The target is a transglycosylase-like protein with an SLT domain, from *Pseudorhodoferax soli*.

Target sequence: MYGIALQESQLTIGRTALPYPWTLNVGGRPERHRDAQAARAALRRYLRAGLTNVDCGPMQVNWRWHQDRLQTVERALDPYINLDVGAQLLADLRRTHGDWRLAIQLYHAGNLNTAERRGRAQRYLASVERRLQRHGHTLAAAIAEQSDGPGARRV

Starting binder, 79 residues: SDALFIALLVMSPEQALGFMMFIIDKEFPDSEEVRRTARKYIEKIANSKSEEEFRERLKEFREYVKSKGLDLDIIFDLL

All structures and binding effects described here were calculated; none was measured in a laboratory.

## Position 78

Taken alone, the L to D substitution at position 78 was predicted to bind the target far less tightly than the working design, which stayed as it was. L78, in the binder's last helix, had lightly touched the target's R131, L132 and H135. D78 instead formed a salt bridge with the target's R134, but the binder shifted, and contacts elsewhere with W100, L83 and T23 were lost. The new charge pair probably did not repay the greasy side chain and the disturbed fit.

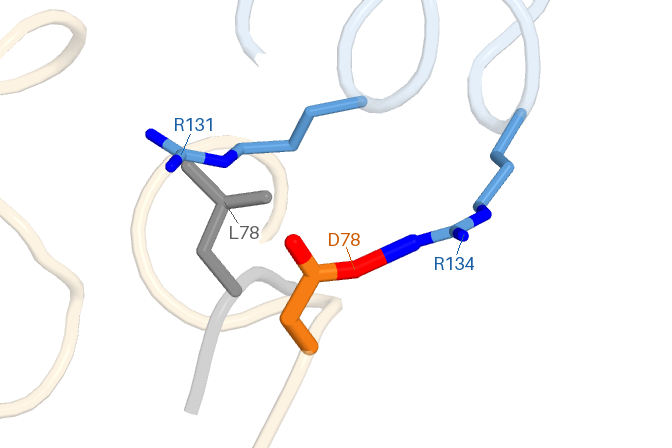
L to D at position 78, near the target's R131 and R134, with the old binder laid onto the new pose; old side chain gray, new one orange, target residues blue. Dashes in these pictures mark polar contacts in a single prediction; the text follows the consensus of the predictions, so the two can differ.

## Positions 6, 7 and 19

The next candidate carried I to T at position 6, A to R at position 7 and F to L at position 19. In simulations of the complex it was predicted to bind far less favorably than the working design, which was kept. In the first helix, T6 held on to the target's L90 and W100 but lost I104 and I143, while R7 gained a salt bridge with D84. In the second, L19 kept P58 and P79 but lost Y80 and L83. Smaller side chains at 6 and 19 may have left a greasy surface poorly covered, though the three effects cannot be separated.

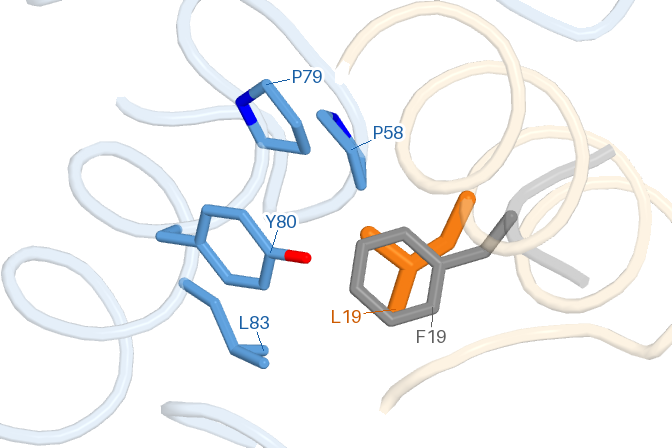
F to L at position 19, beside the target's P58, P79, Y80 and L83.

## Position 43

As a result of E to R at position 43, predicted affinity increased, and the substitution was carried forward. This third-helix residue sits by the target's L18. The glutamate made only light contact there, whereas R43 lay firmly against it, and the binder's M21 also settled against the target's Y20. The longer arginine side chain probably covered L18 better.

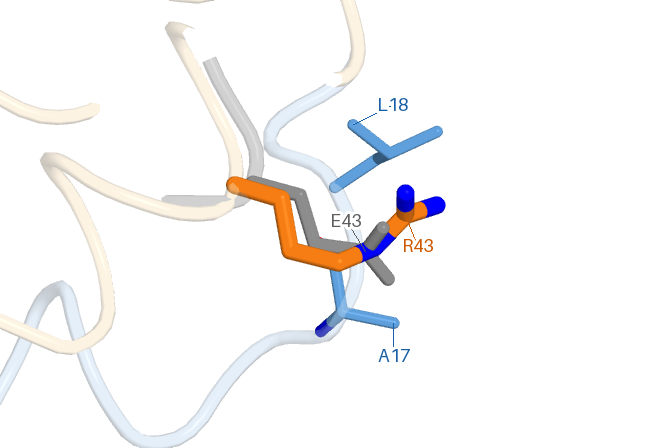
E to R at position 43, beside the target's A17 and L18.

## Position 77

Consider D to E at position 77, in the last helix, which was predicted to leave binding about the same. The working design did not change. Residue 77 held the target's H135 through its backbone, and that hydrogen bond survived, although the neighboring backbone bond from L78 to R131 disappeared. Since the side chain kept its charge and did not make the bond to H135, a small effect is reasonable.

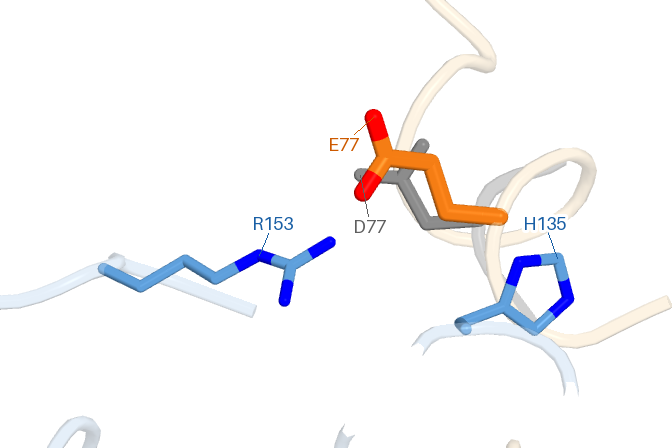
D to E at position 77, near the target's H135 and R153.

## Position 2

Taken alone, the D to S substitution at position 2 was predicted to bind about as tightly as the working design, which was retained. At the start of the first helix, D2 had rested against the target's W100 and I143 and hydrogen-bonded to S147. S2 kept only W100. Elsewhere, the binder's K26 gained contact with Y80, which may have offset part of the loss.

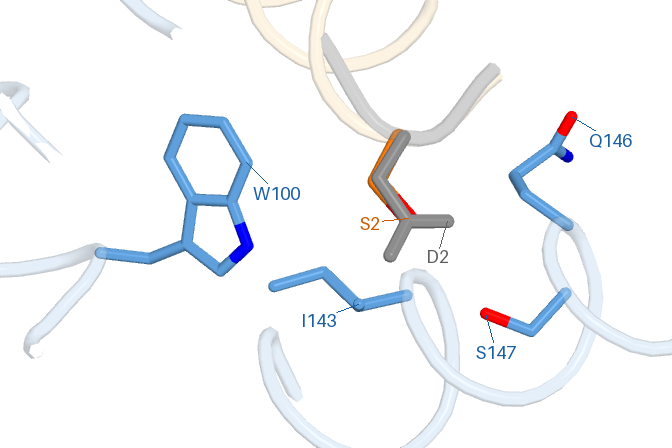
D to S at position 2, near the target's W100, I143, Q146 and S147.

## Positions 3, 77 and 78

This candidate combined A to G at position 3 with D to K at position 77 and L to K at position 78. In simulations of the complex it was predicted to bind far less favorably than the working design, which stayed in place. Beforehand, A3 nestled against the target's A87 and A91, while the backbones of 77 and 78 bonded to H135 and R131. The model of the variant was too uncertain to read its contacts. Two lysines placed near the target's arginines may well have been repelled, but the share of each substitution is unknown.

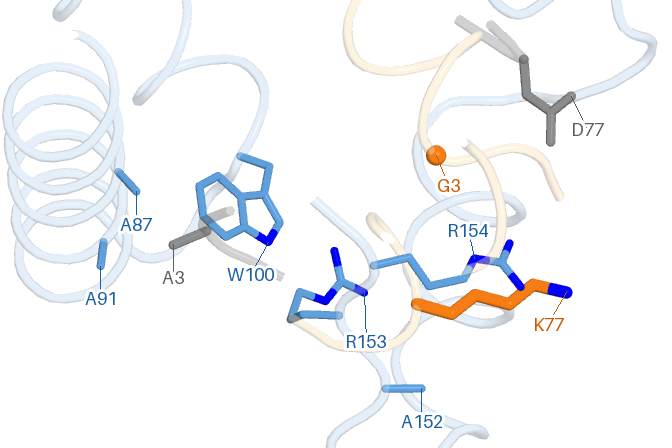
A to G at position 3 and D to K at position 77, near the target's A87, A91, W100, A152, R153 and R154, with the variant laid onto the earlier design's pose.

## Position 71

As a result of D to R at position 71, predicted affinity roughly held, and the working design was unchanged. D71, in the loop before the last helix, had formed a salt bridge with the target's R154. R71 made no lasting contact, as expected when two positive charges face each other. The lost salt bridge therefore seems to have been worth little here.

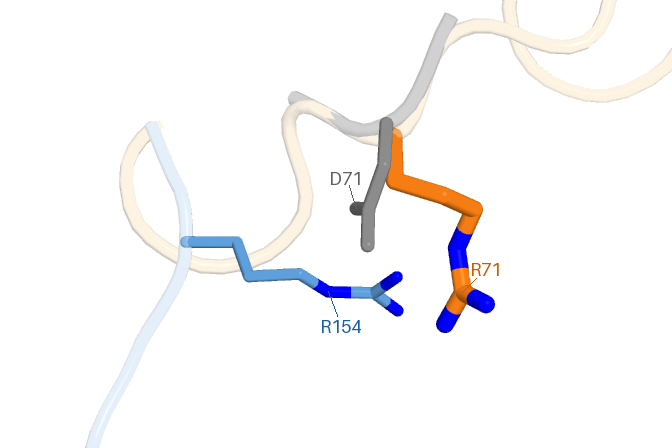
D to R at position 71, near the target's R154.

## Position 79

Consider L to V at position 79, the binder's final residue, which was predicted to worsen binding. It was not carried forward. The backbone hydrogen bond to the target's R134 remained, and K26 even gained contact with Y80. The listed contacts do not explain the loss; valine's smaller side chain is one possible factor.

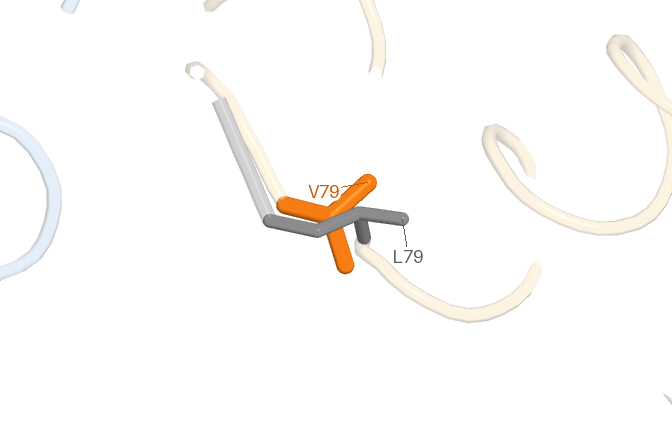
L to V at position 79, where no target residue is close enough to be drawn.

## Positions 9 and 77

L to A at position 9 and D to N at position 77 were introduced together. The pair was predicted to bind the target more tightly than the working design, and both substitutions were carried forward. In the first helix, A9 gave up L9's contacts with the target's V128 and L132 but kept the backbone hydrogen bond to R131. N77 likewise kept its backbone bond to H135. M11 gained contact with M59, yet the contacts do not account clearly for the improvement, nor show which substitution drove it.

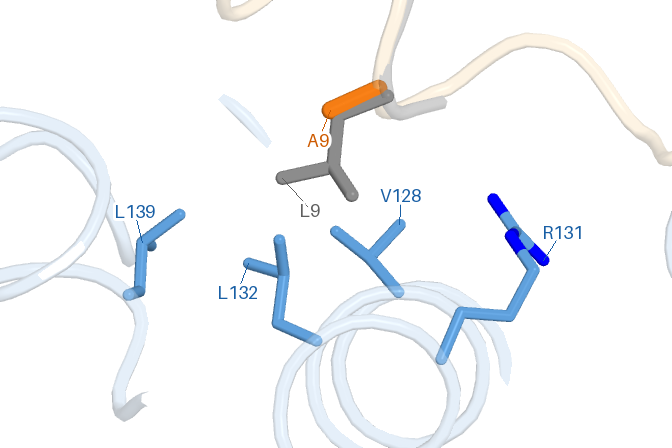
L to A at position 9, near the target's V128, R131, L132 and L139.

## Positions 2, 14 and 79

The next candidate joined D to E at position 2, E to D at position 14 and L to F at position 79. In simulations of the complex it was predicted to bind more favorably than the working design, and all three substitutions were carried forward. E2 rested against the target's W100 and I143 and hydrogen-bonded to W100. D14, in the second helix, preserved the salt bridge with R32 but lost contact with P19. F79 formed a backbone bond to R134. M11 lost its contacts with M59 and R131. Glutamate's extra reach may have helped at position 2, but no single substitution can claim the gain.

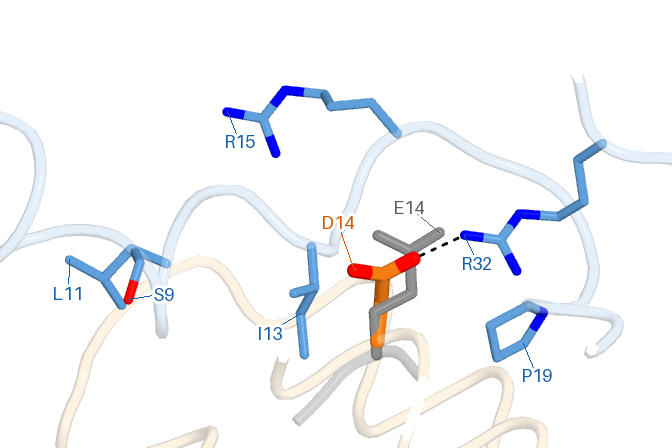
E to D at position 14, near the target's S9, L11, I13, R15, P19 and R32.

## Positions 7, 10 and 43

As a result of A to Y at position 7, V to L at position 10 and R to M at position 43, predicted affinity stayed about level. The working design was kept. Y7 traded the target's M59 for L90, A91 and W100 while keeping A87. L10 added M59, L90 and Y107 to its contacts with I104 and Y124, and M43 spread over T16, A17 and L18. The binder also shifted, however, and E2 lost W100 and I143. The larger greasy contacts were probably offset by that loss.

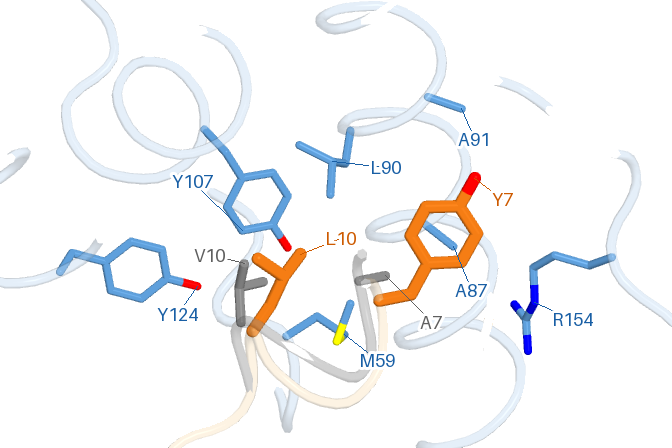
V to L at position 10 and A to Y at position 7, near the target's M59, A87, L90, A91, Y107, Y124 and R154.

## Positions 5, 15 and 46

Consider F to I at position 5, Q to R at position 15 and A to Q at position 46, which together were predicted to worsen binding. None was carried forward. I5 touched the target's L139 but no longer A142, I143 or Q146. R15 gave up T23 for P58 and Q60, with a side-chain hydrogen bond to P58's backbone, and Q46 reached P19. Replacing a broad aromatic ring at position 5 with a smaller side chain may have cost coverage, though the pose moved as well.

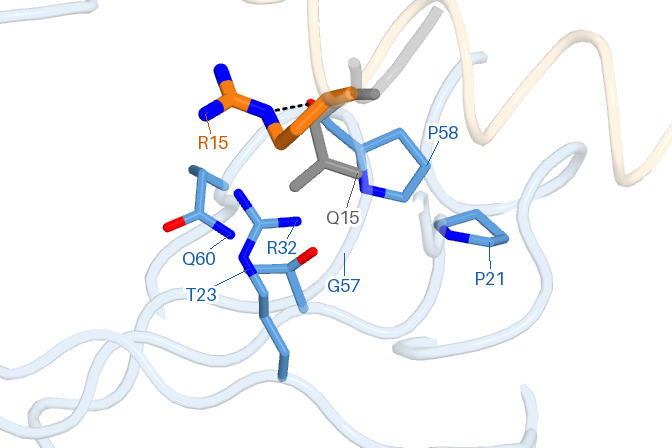
Q to R at position 15, near the target's P21, T23, R32, G57, P58 and Q60.

## Positions 46 and 55

A to Q at position 46 was tried with R to Q at position 55. The pair was predicted to bind less tightly than the working design, which remained. In the third helix, Q46 gained contact with the target's Q10 and P19, where A46 had only brushed G14. In the fourth, Q55 lightened the contact with R134 while removing a like charge. Q15 lost contact with T23. The added contacts at 46 clearly did not bring a predicted gain, and the contact changes give no firm reason.

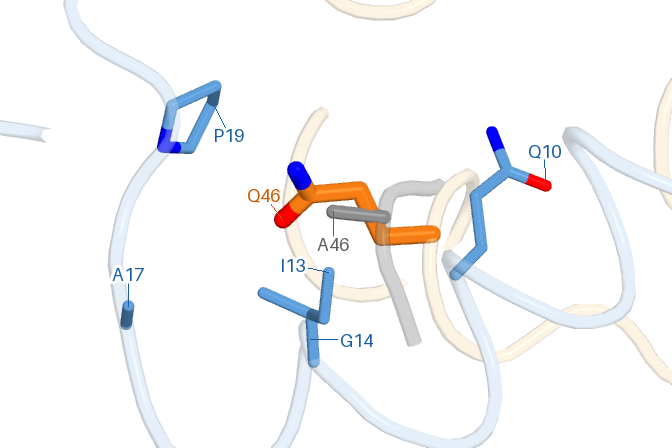
A to Q at position 46, near the target's Q10, I13, G14, A17 and P19.

## Positions 51, 55 and 62

Three fourth-helix substitutions came next: E to D at position 51, R to Q at position 55 and R to K at position 62. In simulations of the complex this candidate was predicted to bind about as favorably as the working design, which was unchanged. D51 and K62 lost faint contacts with the target's R134 and H135, while Q55 still rested against R134. These side chains contributed little contact to begin with, which fits the small effect.

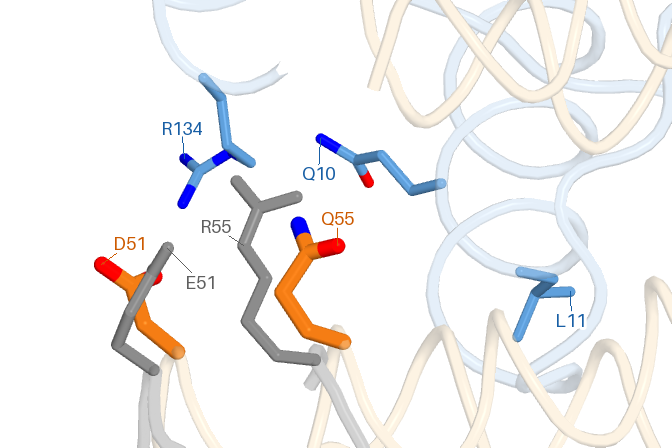
E to D at position 51 and R to Q at position 55, near the target's Q10, L11 and R134.

## Positions 7, 71 and 79

As a result of A to E at position 7, D to N at position 71 and F to Y at position 79, predicted affinity dropped sharply. The working design stayed. E7 kept the target's A87 but lost M59. N71 had no steady contact, and Y79 exchanged its backbone bond to R134 for contact with R131. The binder shifted, and E2 lost W100 and I143. A charge placed at position 7, among greasy neighbors, is a likely contributor, but not an isolated one.

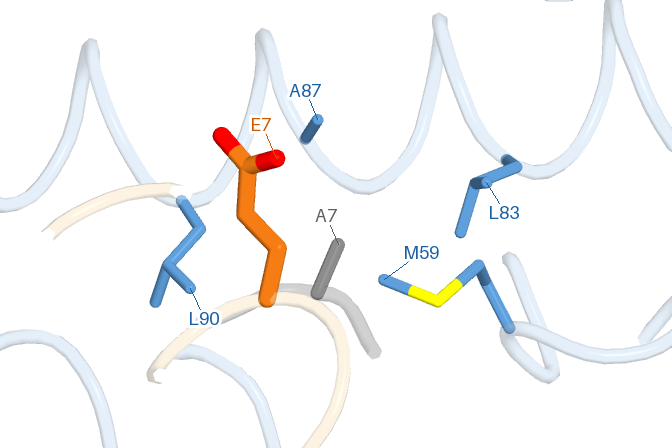
A to E at position 7, near the target's M59, L83, A87 and L90.

## Positions 14 and 77

Consider D to G at position 14 together with N to E at position 77, which was predicted to worsen binding. The working design was retained. G14 lost the salt bridge to the target's R32, whereas E77 preserved both the backbone bond and the contact with H135. Q15 also lost T23, and M21 lost L18. Glycine has no side chain to answer R32's charge, so that loss plausibly mattered.

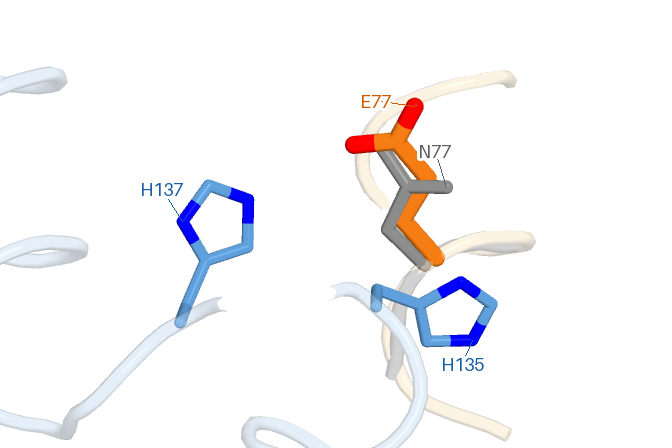
N to E at position 77, near the target's H135 and H137.

## Positions 17, 47 and 48

L to R at position 17, N to D at position 47 and S to Y at position 48 were combined. This candidate was predicted to bind less tightly than the working design, so nothing was carried forward. R17 touched the target's P19 as lightly as L17 had. D47 lost the side-chain hydrogen bond to R15's backbone, and Y48 lost a faint contact with L11. R43 also came away from L18. The missing bond at 47 may be part of the cost.

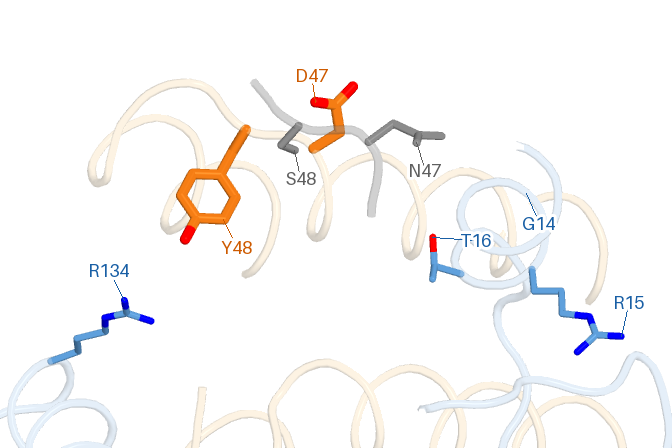
N to D at position 47 and S to Y at position 48, near the target's G14, R15, T16 and R134.

## Positions 2, 46 and 72

This candidate carried E to T at position 2, A to R at position 46 and L to K at position 72. In simulations of the complex it was predicted to bind less favorably than the working design, which again stood. T2 kept contact with the target's W100 but lost the hydrogen bond. R46 bonded to A17's backbone and touched P19, yet sat near the like-charged R32. K72 swapped a faint contact with V155 for one with Y80. Repulsion at position 46 may have outweighed its new contacts, though the pose shifted too.

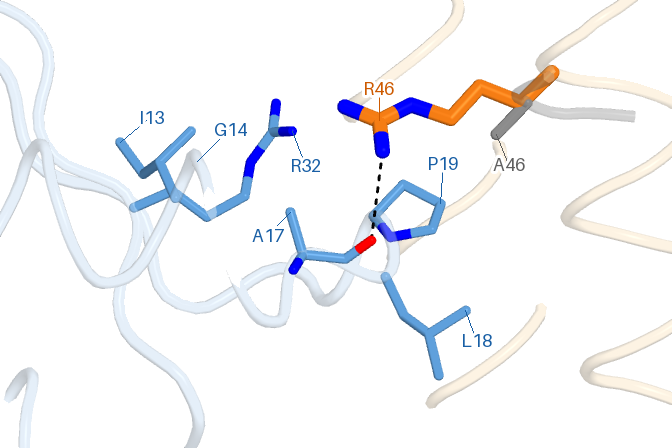
A to R at position 46, near the target's I13, G14, A17, L18, P19 and R32.

## The final design

The best design overall was the one reached with E2, D14 and F79, which also carried A9, R43 and N77. It was predicted to bind far more tightly than the starting binder.

Final binder: SEALFIALAVMSPDQALGFMMFIIDKEFPDSEEVRRTARKYIRKIANSKSEEEFRERLKEFREYVKSKGLDLDIIFNLF

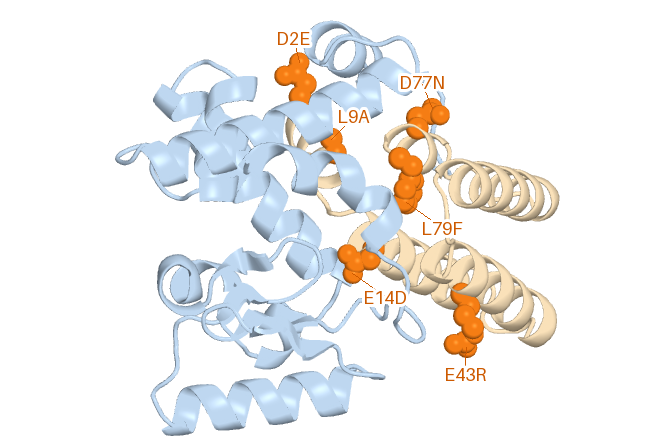
The whole final complex, target pale blue and binder pale orange, with the side chains that differ from the start shown as orange spheres.

## What this target wants from a binder

The predictions favor a greasy first helix. A3, L4, F5, I6, A7, L8 and V10 cover a surface that includes the target's L83, A87, L90, W100 and I143. Position 7 should stay uncharged: both candidates with a charge there were predicted to fare much worse, while one with tyrosine held level, though each carried other substitutions. At position 2, a polar or acidic side chain that can meet W100 suits the site.

In the second helix, an acid at position 14 can pair with R32, and aromatic F19 and F22 suit the patch around P79 and Y80. In the third, R43 has the clearest support, since it improved the prediction by itself. Position 46 is best left small: glutamine and arginine gained contacts there, yet every candidate carrying them was predicted to be weaker.

At the end of the chain, position 78 should stay greasy, as aspartate alone was predicted to be very costly despite its salt bridge. Position 79 seems to prefer a larger greasy side chain, with leucine favored over valine and phenylalanine present in the best design. Position 77 is more forgiving, because its backbone makes the bond to H135. The broader lesson is that a new contact or salt bridge is not enough if it disturbs the greasy core of the interface.